A minibinder for a MerR family regulator

A lone tryptophan marked the binding site on the target, a DNA-binding transcriptional regulator of the MerR family from Comamonadaceae. It shared a mostly helical surface with several leucines, a histidine and some arginines and glutamines. All structures described here were computed models, and the binding outcomes were predicted from them rather than measured.

Target sequence: MYIGELARRAGCSPKAVRLYESRGLLGAVARAGSYRVYGQQDLVLVQRIRQALGLGFRLDELHGLQRLDHADSWDALARLLRGRREQVQAQMQHLQGLQTQLAALERELLECRLEPADSRERACETAMA

Starting binder: SKVEEFEKELEEYKEYMSEEQVEQIKRLIERLKKGEDVERVIAALNFRFFTVMLKAVYEKQQQ

The two are predicted to dock like this:
């Protein structure tokens, strides 16, 4: 298949496929004249690159895995996954904090009616101005 | 099937694996055959084969 069909099946742009190729993440690509021809294994490899990128890995991290011995590459991948999990956990804690702050603000704006001691308008109406 | 696809992939890429790595892949495929944690096992197989595919690409570029 040509680059347009590969990119379409992988759900990416032809530019992304060329980027992966230029970074040495794709193998030697067969040619039909001046055009690159891709096979089914190229499609699988591009799909797996995109899965890793979707989890937040960078292309330079994937390139680093290529240069390790076989056993070391699986250990390195496990360390990258753990670091990414820790990063995601920190982001979840931050977002939970933001959600709590937003809920408190919403409650205050909707329920910020002070019981008028001896006269008044509603404090929420003043605060929202 | 996914089992047949991974078994074919193992045969294709086992030259880029140690005997221990091949055995680990075989154990994951057996879990997939039993229907245990199917989505997790597929993800683990995908990532393990991904690292092997990247290594195979790198080694072929050195030739």
């Amino acid at each position: 298949m040509y680059i347009g069909e590969l990119a379409r099946r992988a759900g990416c742009s032809p530019k992304a496929v060329r980027l992966y190729e230029s970074r040495g993440l794709l193998g030697a690509v067969a040619r039909a004249g001046s055009y690159r021809v891709y096979g089914q294994q190229d499609l699988v490899l591009v799909q797996r690159i995109r899965q890793a990128l979707g989890l937040g890995f960078r292309l330079d991290e994937l390139h680093g895995l290529q240069r390790l011995d076989h056993a070391d590459s699986w250990d390195a991948l496990a360390r990258l996954l753990r670091g990414r999990r820790e990063q995601v956990q920190a982001q979840m804690q931050h977002l939970q904090g933001l959600q709590t702050q937003l809920a408190a603000l919403e409650r205050e704006l909707l329920e910020c009616r002070l019981e008028p001691a001896d006269s008044r308008e509603r404090a929420c109406e003043t605060a929202m101005a | 099937s996914k089992v047949e696809e991974f078994e074919k992939e193992l045969e294709e890429y086992k030259e880029y694996m140690s005997e221990e790595q091949v055995e680990q892949i075989k154990r994951l495929i057996e879990r997939l055959k039993k229907g245990e944690d199917v989505e997790r096992v597929i993800a683990a197989l995908n990532f393990r084969f991904f690292t092997v595919m990247l290594k195979a690409v790198y080694e072929k570029q050195q030739q």

The 63-residue binder laid its third helix along the site, while its first helix reached target Q41 and R48 and its second met target H70 and W74. Each variant was made from, and compared with, the best design so far, called the parent sequence.

The variant R48L/F50L/Q61N was predicted to boost binding greatly. In helix 3, binder L48 replaced a charged neighbour of target W74 with a nonpolar one. The smaller L50 kept target R48 and I49 but gave up L45, A52 and L62, and N61 lost the hydrogen bonds to the backbone of target G24 and L26. Meanwhile binder F47 gained target F57, and binder L54 gained target L25 and L45, suggesting a better-seated helix. No mutation could be credited alone, and all three were carried forward.

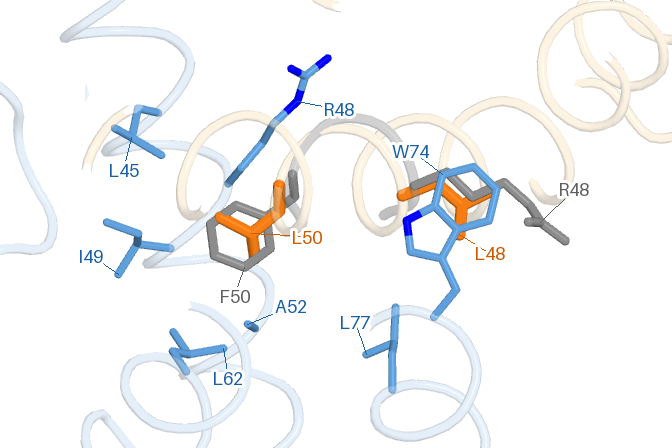
F50L and R48L, with old side chains in gray, new ones in orange, and target residues including R48, I49 and W74 in blue. Only one of the repeated predictions is pictured each time, with dashes for its possible hydrogen bonds; the text goes by what most predictions agree on, which may be fewer bonds.

Q21L/L50Q/L54H was expected to reduce affinity sharply. The binder could not be placed reliably, so its new contacts were unknown. In the parent sequence, L50 touched target I49 and L54 touched target L25 and L45, surroundings that probably suited polar side chains poorly. Leucine at binder position 21 also lacked the amide that could bond to the backbone of target H70.

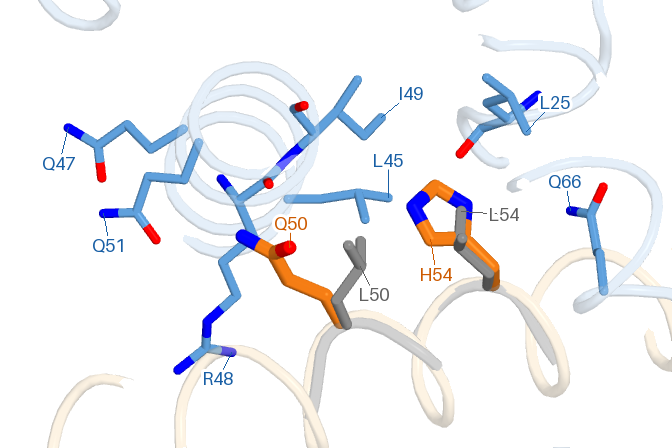
L54H and L50Q overlaid on the parent pose, near target L25, L45, I49 and Q66.

Predicted binding diminished with F6W/V57H. Binder position 6, in helix 1, only grazed target R48 with either ring. In helix 3, H57 gained a hydrogen bond to the backbone of target L26 but lost valine's contact with L25, perhaps a poor exchange for nonpolar packing.

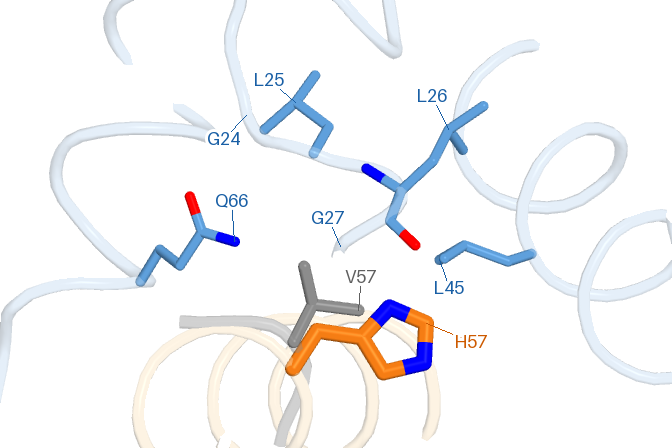
V57H beside target G24, L25, L26 and G27.

E12S/F47S was expected to reduce affinity. Binder S12 lost the hydrogen bond from helix 1 to target Q41. The ring of binder F47 had rested among target A52, L55, F57 and L77, whereas serine scarcely reached L77. Uncovering this hydrophobic patch was the likelier cost.

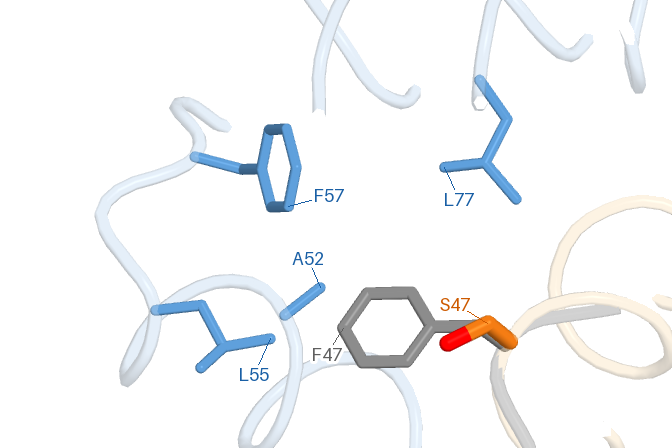
F47S with target A52, L55, F57 and L77.

For F6W/E9W/Q21W, binding was predicted to diminish greatly. Binder W6 leaned on target R48, but W9 traded the salt bridge to that arginine for contact with target V44. In helix 2, W21 settled against target S73, W74 and L77 and hydrogen-bonded to S73, while binder I25 and T51 lost their respective packing and hydrogen bond with W74. The large rings seemed to displace more useful interactions than they supplied.

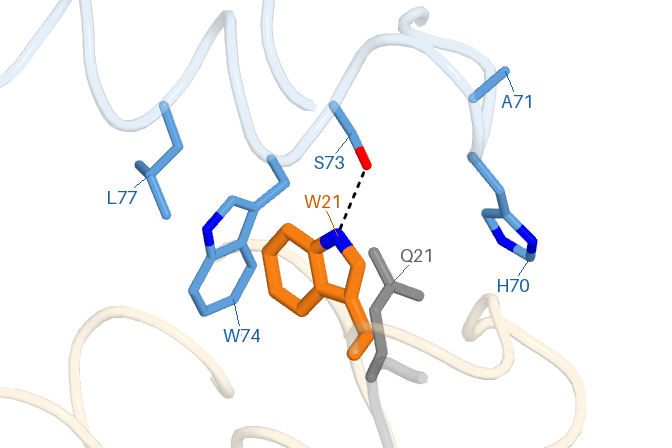
Q21W near target H70, S73, W74 and L77.

A large reduction in affinity was expected from Q21F/N46Y/L50I. The model gave no trustworthy arrangement to explain it. Aromatic rings replaced binder amides that had hydrogen-bonded to target H70 and R48, and isoleucine moved the branch of binder residue 50 nearer the backbone. Any of these could have spoiled the fit.

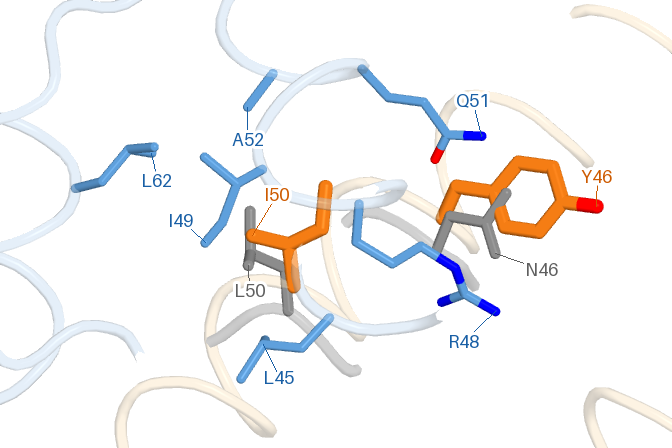
L50I and N46Y with target L45, R48, I49 and A52.

S18T/N46D/T51V was predicted to boost binding. In helix 3, D46 turned a hydrogen bond with target R48 into a salt bridge, so that it joined binder E9 in pairing with that positive charge. Binder V51 exchanged threonine's hydrogen bond to target W74 for nonpolar contact with it and still touched L77. In the binder's loop, T18 reached target A71. Better matching of charge and hydrophobic surface plausibly outweighed some lost contact with target H70, and this variant became the parent sequence.

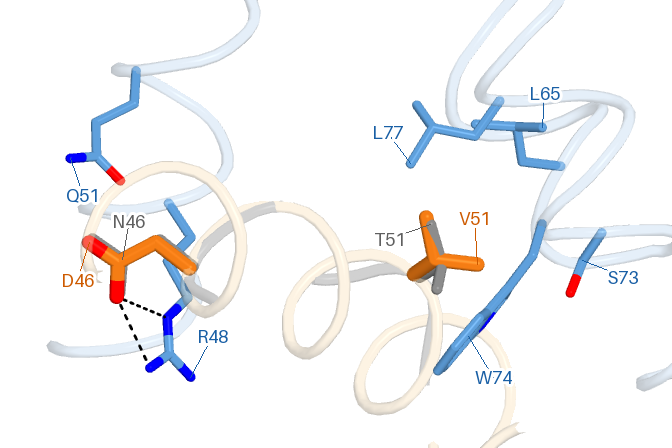
T51V and N46D with target R48, W74 and L77.

E15K/Q21N left predicted binding essentially unchanged and was not kept. The shorter binder N21 stayed against target W74 but no longer bonded to the backbone of H70, while K15 in the binder's loop gained a backbone hydrogen bond to that histidine. Either the changes offset each other or neither mattered much.

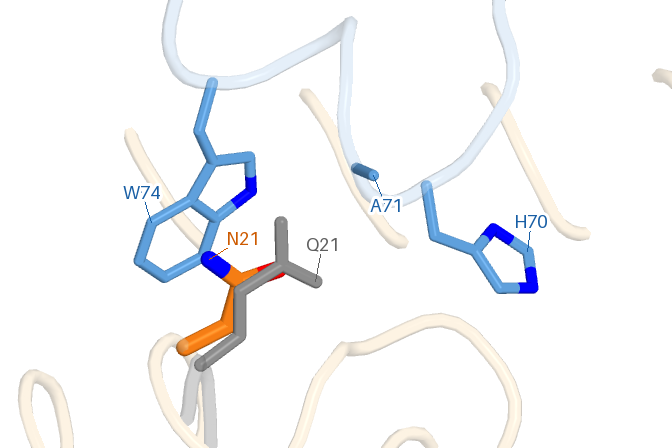
Q21N near target H70, A71 and W74.

Affinity was expected to be enhanced by E5Q/K55A. Binder Q5, in helix 1, only brushed target V44 and R48. In helix 3, A55 gave up lysine's hydrogen bond to the backbone of target L68 and most of its contact with H70, while binder Y16 regained a backbone hydrogen bond to H70. Removing the lysine may have let the histidine settle against the binder's loop, although the contacts explained the gain only in part. Both mutations entered the parent sequence.

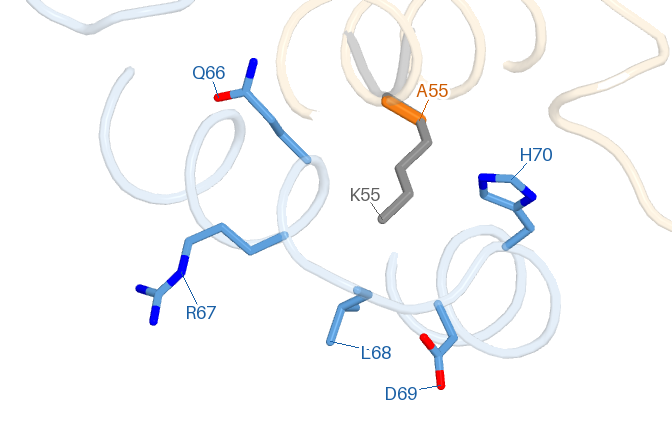
K55A beside target Q66, L68 and H70.

Y16T/Q21L/L48M was predicted to diminish binding. Binder T16 and L21 lost the hydrogen bonds their predecessors had made with target H70, and threonine hardly touched the histidine that tyrosine had rested on. Binder L21 and M48 still met target W74, but I25 left it, and binder F47 slipped from target A52 and L55, suggesting a wider loosening.

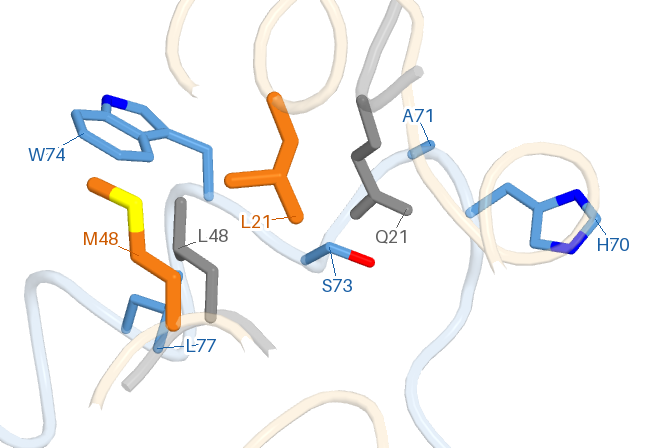
Q21L and L48M with target H70, W74 and L77.

With F47H/L50A/M53H, expected affinity was severely reduced, and no dependable complex emerged. In the parent sequence these helix 3 residues had covered a largely nonpolar stretch including target V44, L45, I49, L55 and F57. The more polar histidines and the short alanine presumably could not replace that cover.

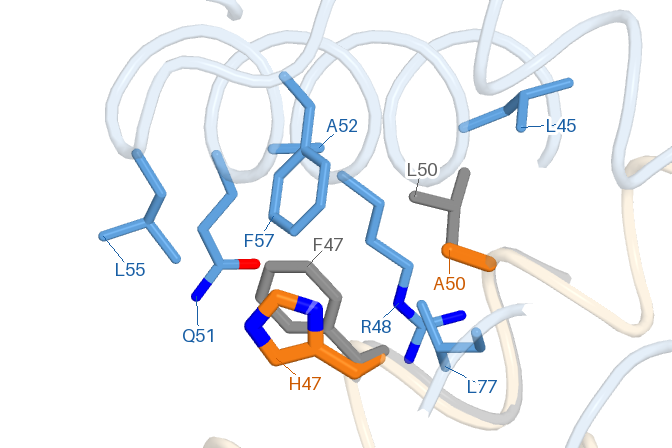
F47H and L50A superimposed on the parent pose, near target R48, A52, L55 and F57.

E12T/L54I made no appreciable difference to predicted affinity, so the parent sequence stood. Binder I54 lost target L45 but preserved leucine's packing with L25, L62 and Q66, along with the backbone hydrogen bond to Q66. Binder T12 lost the hydrogen bond to target Q41. That bond appeared dispensable, and position 54 seemed to accept another aliphatic side chain of equal size.

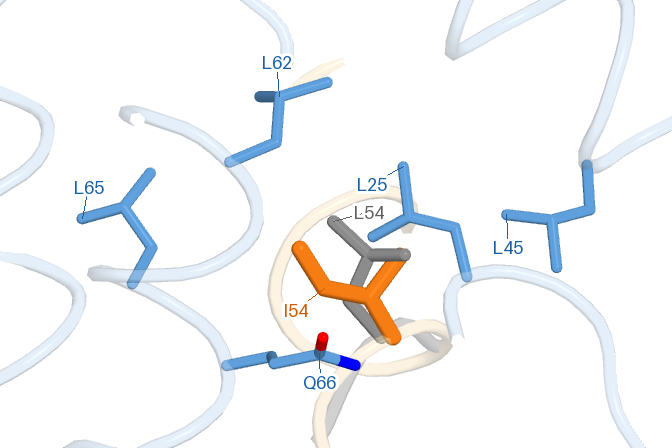
L54I among target L25, L45, L62 and Q66.

E9L/M53A/L54R was predicted to diminish binding markedly. The binder's position was too uncertain to assign contacts. The mutations removed an acidic partner of target R48, trimmed the methionine that had lain over target V44 and L45, and put a charge where leucine had faced target L25 and L62. Each was a plausible liability.

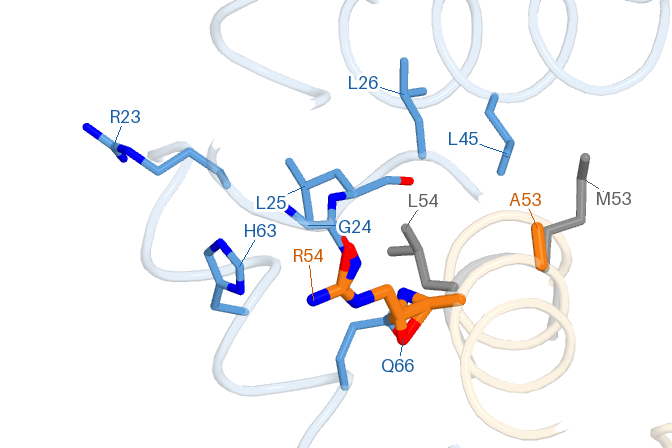
L54R and M53A near target L25, L26, L45 and Q66.

Reduced affinity was expected for Q21W/Q24W, both in helix 2. Binder W24 touched target W74, as glutamine had, but W21 lost the bond to the H70 backbone and found no lasting partner. Binder Y16, T18 and I25 also lost their packing with target H70, A71 and W74, respectively, as though the added bulk had pushed this edge away.

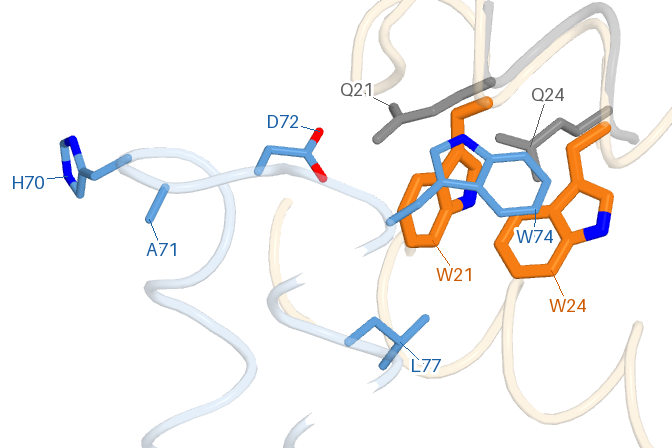
Q21W and Q24W with target H70, A71 and W74.

Q21F/I25L was predicted to diminish binding. Binder F21 lay against target W74 without glutamine's hydrogen bond to H70, and binder L25 no longer held the contact that isoleucine had made with W74. Binder F47 also withdrew from target A52 and L55, so changes in helix 2 apparently disturbed the seating of helix 3.

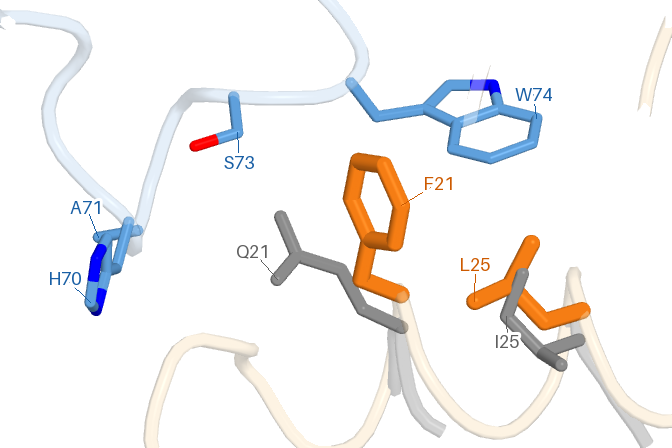
Q21F and I25L beside target H70, S73 and W74.

L48F/L50P/Y58E was expected to reduce affinity drastically, and the model offered no credible placement. Proline, which lacks a backbone amide hydrogen, probably disrupted helix 3 where it crossed target R48 and I49. The variant also enlarged a neighbour of target W74 and removed the ring that had rested on target Q66 and R67, so the cause could not be isolated.

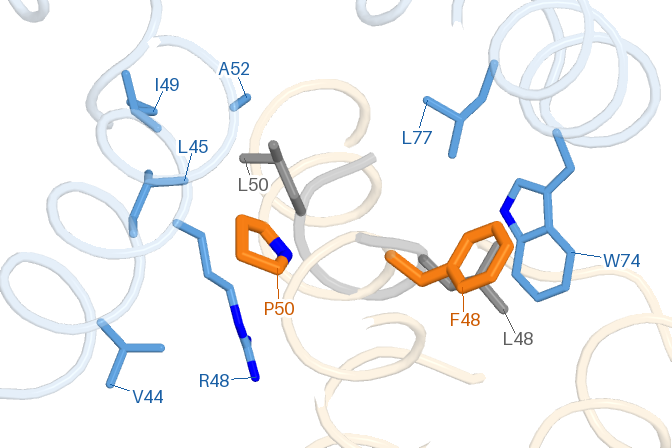
L50P and L48F laid over the parent pose, near target R48, I49 and W74.

The best design overall carried E5Q/S18T/N46D/R48L/F50L/T51V/K55A/Q61N. Together these mutations were predicted to boost binding far beyond that of the starting binder, and the interface was modelled with confidence.

Final binder: SKVEQFEKELEEYKEYMTEEQVEQIKRLIERLKKGEDVERVIAALDFLFLVVMLAAVYEKNQQ

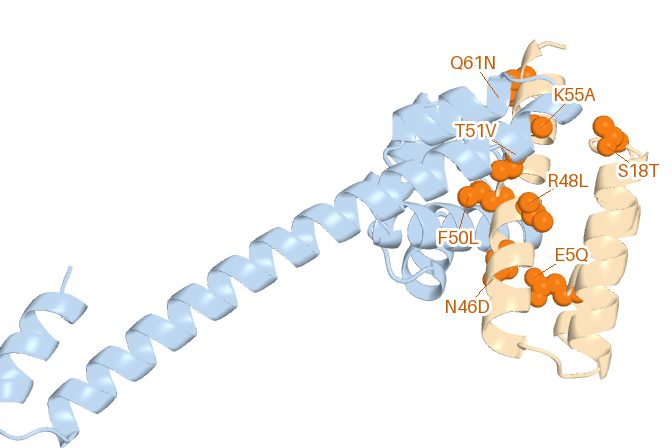
The whole final complex, with the target in pale blue, the binder in pale orange and side chains that differ from the start as orange spheres.

The predictions favored a binder whose third helix presented an unbroken nonpolar face: F47 against target A52, L55, F57 and L77, L50 against target I49, M53 over target V44 and L45, leucine or isoleucine at position 54 against target L25 and L62, and V57 on the target loop around L26. They favored surrounding target W74 with the aliphatic binder residues I25, L48 and V51, and pairing target R48 with the acids E9 and D46. Near target H70, the preferred designs had tyrosine at binder position 16, an amide at 21 and a small side chain at 55.

The predictions disfavored variants with polar or charged residues on the nonpolar face, proline within helix 3, no acid at binder position 9, or leucine or an aromatic ring at position 21. Because the mutations always came in groups, these preferences were inferences from combinations rather than effects established for single residues.